A tryptophan on a surface loop marks this site on a protein-tyrosine-phosphatase from Megasphaera. Acidic residues share its loop, and helical segments add prolines, an arginine and further aromatic rings.

Target sequence: MIKVLFICHGNICRSPMAEFVFRKMVDEAGLSDSIEVASAATSDDEIWSGTGSPVYPPVERLLKEHGMDPKDKRAVRLTADDYDKYDYFVGMDDANLSDMKLTLNGDPQRKCSLLLDYTHHPRSVADPWYTRDFQKTWDDVDHGCRAFLEFLKKRHF

Starting minibinder, 86 residues: MPDFSDEKIREVFISVNLFFAYKVAGIEPDDGEMPSEEELEELVRKVPGGEELSEIFEEAKRVKPNDVEAIKELRRRLKELYERLQ

Predicted structure:
């Protein structure tokens, strides 16, 4: 079982989007018995006494338009204990990468990466909280998730 | 404040945070996705810290989506207030 954890700052926009988009791609590829997907936050911004906020409404709407319902997803905090539970920690931007390595107490097994670094055009996935362009973020996440799945298939299958 | 459990207080704060989310996103909630603005205003006044939460909520109604510093400050105040009530 390959275990993938998508990471962003709040775990309400980019990383839940990646989680659901990627899980659907894994299912469509017939790899659900081989790849497990989740997502987590590098901050407590969306965590209220241990209870996480739901997925951000524009992200929820985009997911539902594509046949996915994130109604049970809540923001969760990345912890140091997660390092041994997952094989890949995939962030959206350089701040995510720095913050996750700090939370994980380093990255000696080289498990951390950026989503769009798997594509031919490495860049950050912009935070739609600030850009307000959720479709652009969706397109970037979709592109990165396809590239990441191809990477996993070549490496492990 | 015997009418407001910890869970209810948390729900009100999450609702104010969602109100911010809709304002920042520039979209309107569908019916039933969250309390109406009027309902939320009423709830905000009744929780512990209600005066400061009311100020935050009123500022949120007026915040410009592109005013990143104002949005960040309001979110910080919201979270700090919640933590003080814990």
């Amino acid at each position: 079982m390959i275990k993938v954890l998508f990471i962003c700052h709040g775990n309400i926009c980019r990383s839940p989007m990646a989680e659901f988009v990627f899980r659907k791609m894994v299912d469509e590829a017939g790899l659900s018995d081989s790849i497990e997907v989740a997502s987590a936050a590098t901050s407590d911004d969306e965590i209220w006494s241990g209870t996480g906020s739901p997925v951000y409404p524009p992200v929820e709407r985009l997911l539902k338009e594509h046949g996915m319902d994130p109604k049970d997803k809540r923001a969760v905090r990345l912890t140091a204990d997660d390092y041994d539970k997952y094989d890949y920690f995939v962030g959206m931007d350089d701040a995510n990468l720095s913050d996750m390595k700090l939370t994980l107490n380093g990255d000696p097994q080289r498990k951390c990466s950026l989503l769009l670094d798997y594509t031919h055009h490495p860049r950050s996935v912009a935070d739609p909280w600030y850009t307000r362009d959720f479709q652009k973020t969706w397109d970037d996440v979709d592109h990165g998730c396809r590239a990441f799945l191809e990477f996993l298939k070549k490496r492990h299958f | 404040m015997p009418d407001f459990s910890d869970e209810k207080i948390r729900e009100v704060f999450i609702s104010v945070n969602l109100f911010f989310a809709y304002k920042v996103a520039g979209i309107e909630p569908d019916d039933g996705e969250m309390p109406s603005e009027e309902e939320l205003e009423e709830l905000v006044r009744k929780v512990p810290g209600g005066e400061e939460l009311s100020e935050i909520f009123e500022e949120a109604k007026r915040v410009k989506p592109n005013d990143v510093e104002a949005i960040k400050e309001l979110r910080r105040r919201l979270k700090e207030l919640y933590e003080r009530l814990q």

All structures and binding outcomes here are computational estimates, and none has been measured.

The tryptophan is target W48, which meets helices 1 and 4 of the binder. Helix 1 and the following loop continue past target Y56, P57 and R61, while helix 4 reaches target W129 and Y130. Each step makes replacements in the best binder so far, called the reference, and is compared with it.

After I27A and K79Y, the binder is predicted to bind more loosely. The shortened loop residue 27 leaves target R61. In helix 4, tyrosine still rests against target W48 but lacks the lysine's hydrogen bonds to the backbone of target D44, D45 and I47. Either loss could be responsible, and neither replacement is kept.

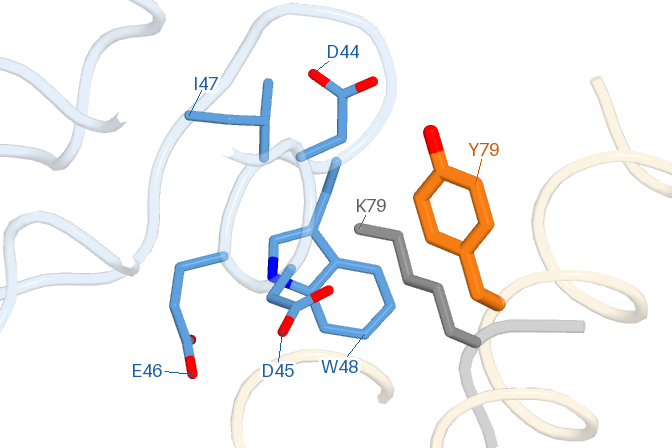
K79Y beside target D44 through W48, with the old side chain gray, the new one orange and target residues blue. Throughout, dashed lines are the polar contacts of just the one model drawn; the discussion ignores those that don't recur across predictions.

For the I14V variant, predicted affinity declines. Valine is one carbon smaller and no longer reaches target W48 from helix 1. Binder R10 also leaves that ring, and binder N17 loses its hydrogen bond to target E46, suggesting that the isoleucine helps seat its neighbors.

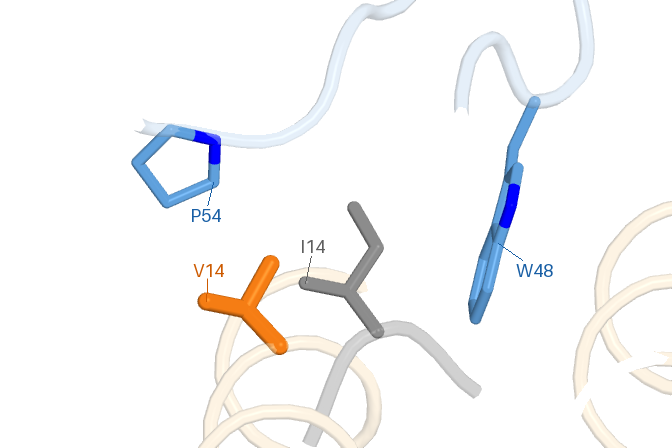
I14V with target W48 and P54.

The F13M variant's modelled affinity for the target decreases. Phenylalanine in helix 1 lies against target W48, whereas methionine finds no lasting contact, and binder R10 and I14 lose the tryptophan too. A rigid ring probably supports this cluster better than a flexible chain.

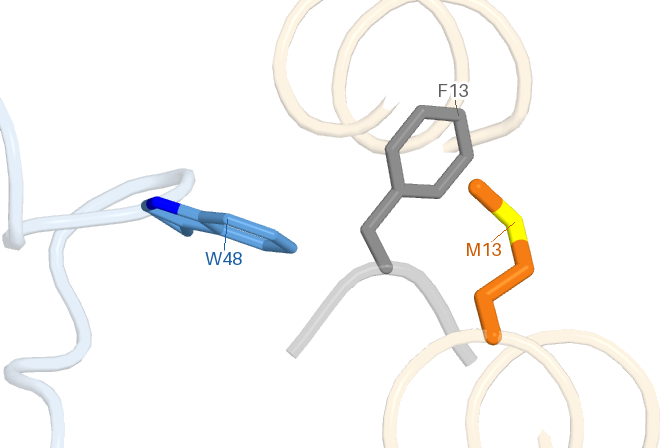
F13M with target W48.

Following R75Q and K79F, the complex is predicted to be less stable. Helix 4 gives up the positive side chains that formed a salt bridge with target E46 and hydrogen bonds to the adjacent target backbone. The variant cannot be placed reliably, so its contacts are unknown, though losing positive charge beside an acidic loop is a plausible cost.

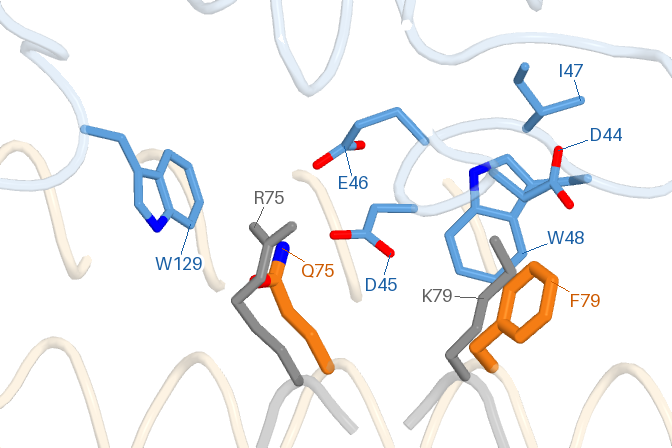
K79F and R75Q with target D44 through W48 and W129.

L18E with I27V seems to diminish computed affinity. The glutamate in helix 1 gains contact with target P54, but the loop valine only grazes target R61, against which isoleucine had rested. The new charge and the shorter side chain cannot be judged separately, and the starting design remains the reference.

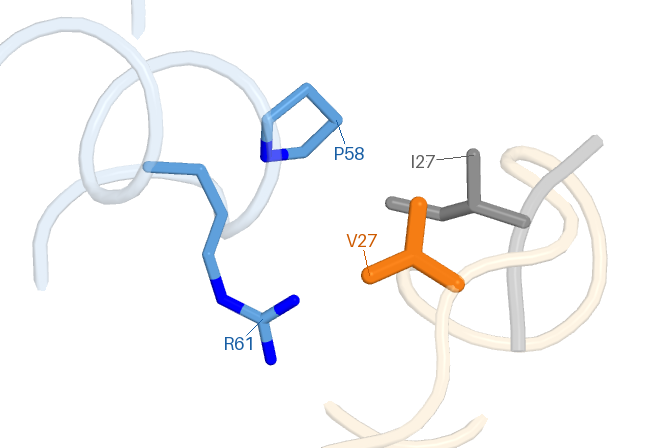
I27V with target P58 and R61.

After R75K, the binder is predicted to bind tighter, and this variant becomes the reference. Lysine preserves the salt bridge from helix 4 to target E46 while giving up arginine's contact with target W129. Its smaller charged group may fit more easily, but the contacts alone do not explain the gain.

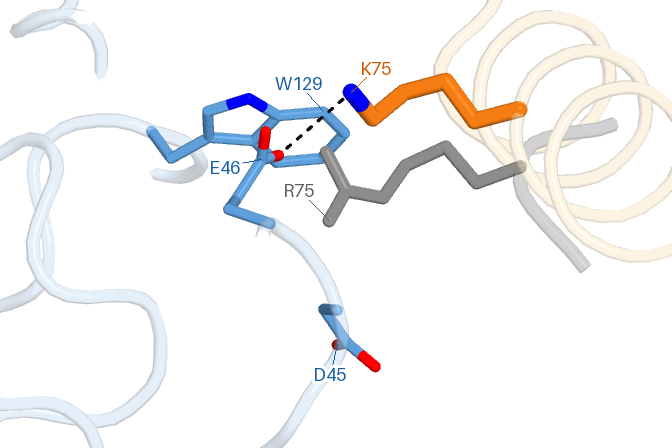
R75K with target D45, E46 and W129.

For the variant with I27V and V68P, expected affinity declines. In this reference, binder I27 lies against target P57 and P58, whereas valine merely brushes target R61. Proline retains contact with target Y130 but may alter the backbone of helix 4. New hydrogen bonds from binder N66 and K72 to target R132 and Y130 apparently do not compensate.

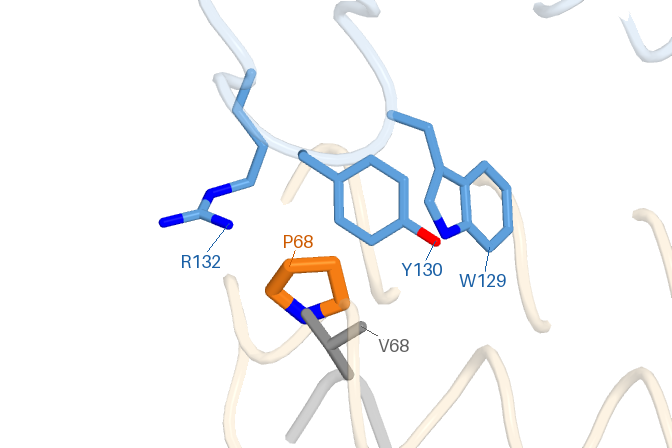
V68P with target W129, Y130 and R132.

With Y22E and D30G, the variant's predicted affinity decreases sharply. Helix 1 loses the tyrosine that covered target P57, and the loop loses a faint contact with target R61. Binder E28 and E33 also release that arginine. Removal of the ring, a more flexible loop or both could unsettle this edge of the interface.

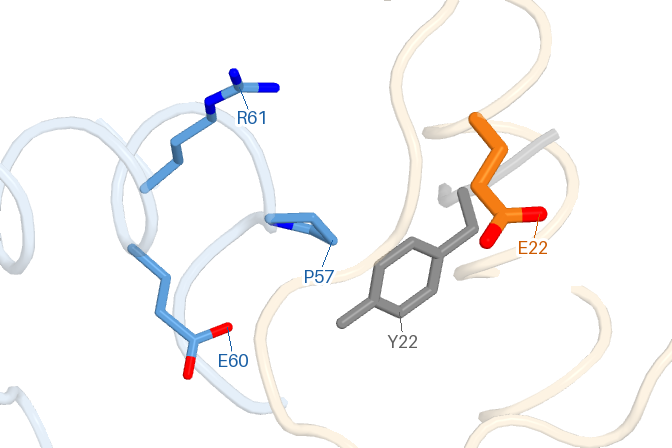
Y22E with target P57, E60 and R61.

Following Y22N, the modelled complex is less stable. Asparagine forms a hydrogen bond to target Y56 but abandons target P57, and the backbone hydrogen bond between binder E28 and target R61 disappears again. Aromatic rings fit well against proline, which may explain why neither polar substitute at position 22 is favored.

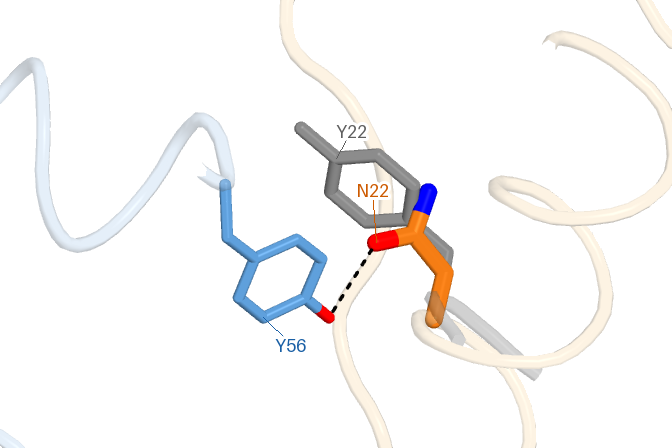
Y22N with target Y56, the old binder laid onto the new pose.

R10L with E28F seems to diminish predicted affinity greatly. Leucine in helix 1 still touches target W48 and T51 but cannot reproduce arginine's hydrogen bond to the threonine. Phenylalanine in the loop loses the backbone bond to target R61, and binder Y82 and Q86 part from target S49. Polar links thus vanish at both ends of the site, with neither replacement isolated as the cause.

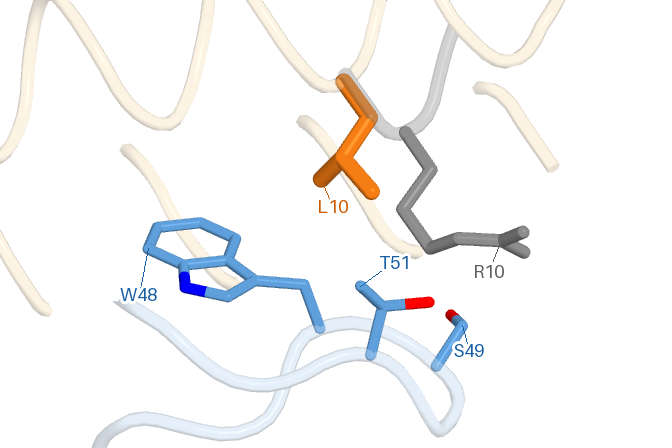
R10L with target W48, S49 and T51.

After A21R, the binder is expected to bind far more loosely. Alanine in helix 1 sits against target Y56 and P57, while arginine extends to target I12 and W129 and forms a salt bridge with target E46. Binder K75 switches from that glutamate to target D45, and binder E28 loses target R61. The added contacts appear to come at the expense of a better arrangement, so the reference still carries only R75K.

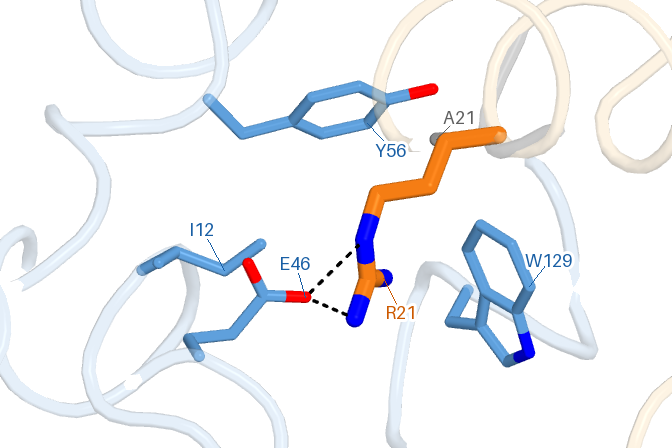
A21R with target I12, E46, Y56 and W129, the old binder laid onto the new pose.

For the variant with G49A and V68I, computed affinity improves, and both replacements join the reference. Loop position 49 has no regular target partner in either form, and position 68 in helix 4 continues to touch target Y130. Isoleucine may fill that space better, or alanine may stiffen the loop, but the unchanged contacts do not settle which.

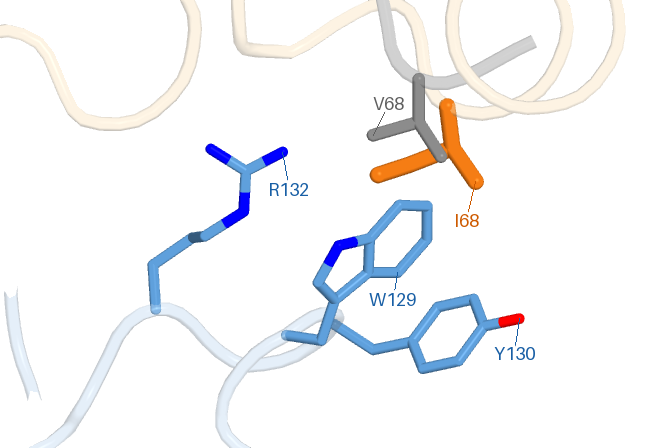
V68I with target W129, Y130 and R132.

The N66S variant's predicted affinity is roughly maintained. Neither asparagine nor serine at this loop position holds on to the target, consistent with a neutral exchange of small polar groups. The reference keeps asparagine.

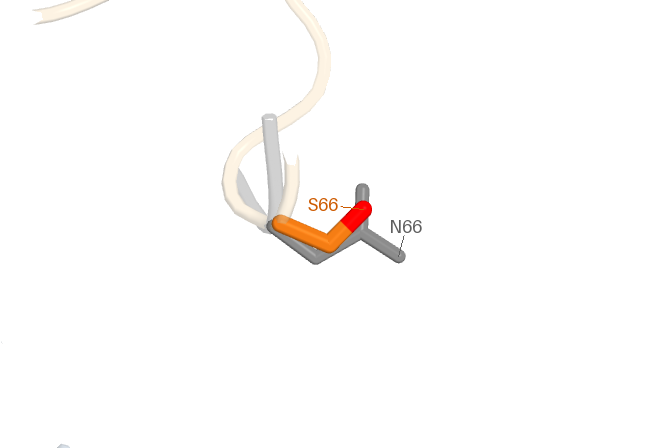
N66S, with no target residue close enough to be drawn.

Following I14G, the complex is expected to be far less stable. Glycine loses isoleucine's contacts with target W48 and T51, and binder R10 and F13 also leave the tryptophan. As with valine, reduced bulk seems to undo the cluster, and glycine may additionally weaken helix 1.

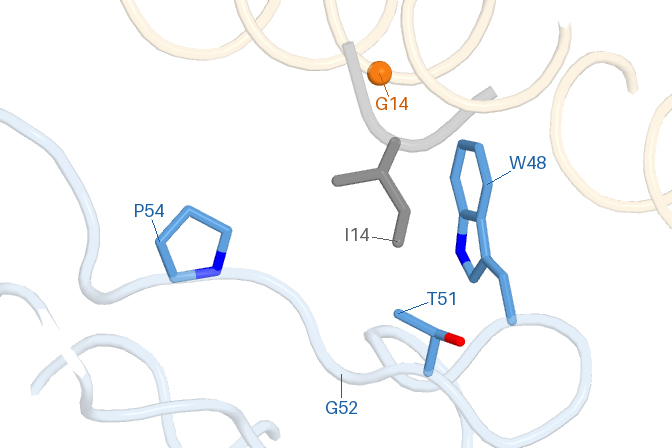
I14G with target W48, T51, G52 and P54.

E28Q with I71K seems to leave modelled affinity intact. Glutamine in the loop preserves the backbone hydrogen bond to target R61, which needs no side-chain charge. Lysine in helix 4 lies along target W129 as isoleucine did and adds a hydrogen bond to its backbone, while binder P65 loses one to target R132. These changes may cancel, and the pair is not carried forward.

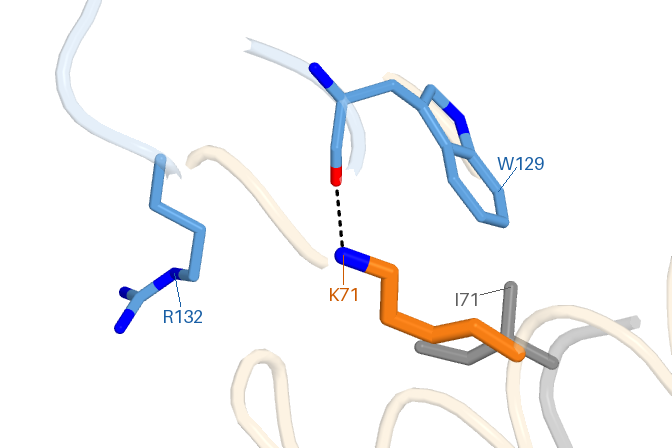
I71K with target W129 and R132.

After A21N and K72E, the binder is predicted to bind tighter, giving a new reference. Asparagine in helix 1 keeps contact with target Y56 and trades target P57 for W129, without taking target E46 from binder K75 as arginine did. In helix 4, where lysine simply leaned on target W129, glutamate forms hydrogen bonds with both W129 and Y130, whose side chains offer donors suited to a carboxylate. Binder V24 and A25 also gain backbone hydrogen bonds to target R132 and Y56. The benefit may come from either replacement or both.

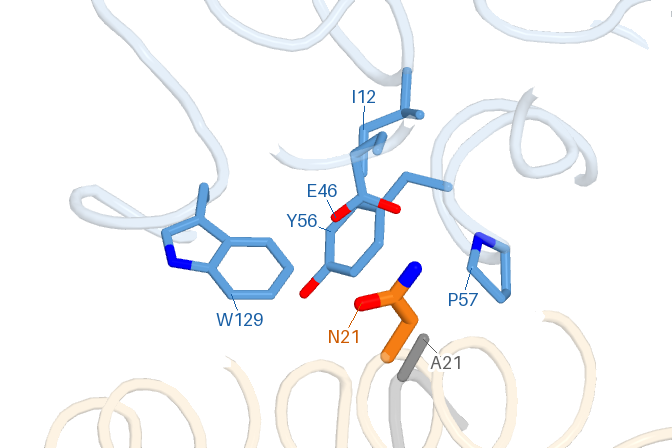
A21N with target I12, E46, Y56, P57 and W129.

The best design overall combines A21N, G49A, V68I, K72E and R75K. It is predicted to bind far better than the starting design, and its interface is modelled with confidence.

Final sequence: MPDFSDEKIREVFISVNLFFNYKVAGIEPDDGEMPSEEELEELVRKVPAGEELSEIFEEAKRVKPNDIEAIEELKRRLKELYERLQ

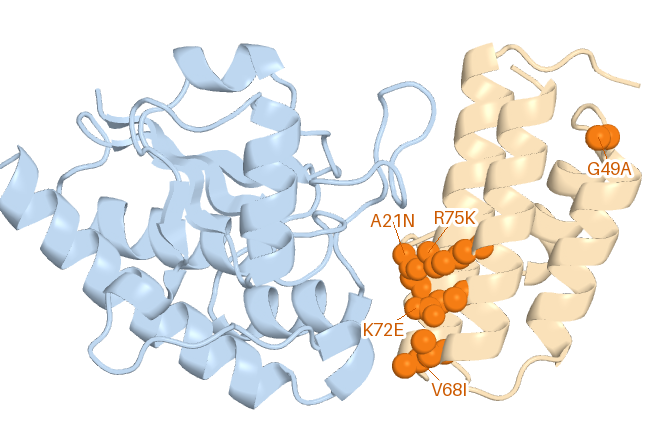
The whole final complex, with the target pale blue, the binder pale orange and side chains that differ from the start as orange spheres.

The predictions favor a binder that surrounds target W48, using an aromatic ring at position 13 and the full bulk of isoleucine at 14, alongside binder L78 and Y82. Around this cluster they favor hydrogen-bond donors, as in binder R10, N17 and K79, and lysine over arginine at 75, facing target E46. Target P57, P58 and R61 are best served by tyrosine at binder position 22, isoleucine at 27 and a backbone hydrogen bond at 28. Near target W129 and Y130, the favored binder residues are N21, I68 and E72, although each arrives as half of a pair. The predictions disfavor trimming the nonpolar side chains that meet the loop tryptophan and the prolines, stripping positive charge from beside the acidic loop, and placing a long cation at binder position 21, where it competes for an existing salt bridge.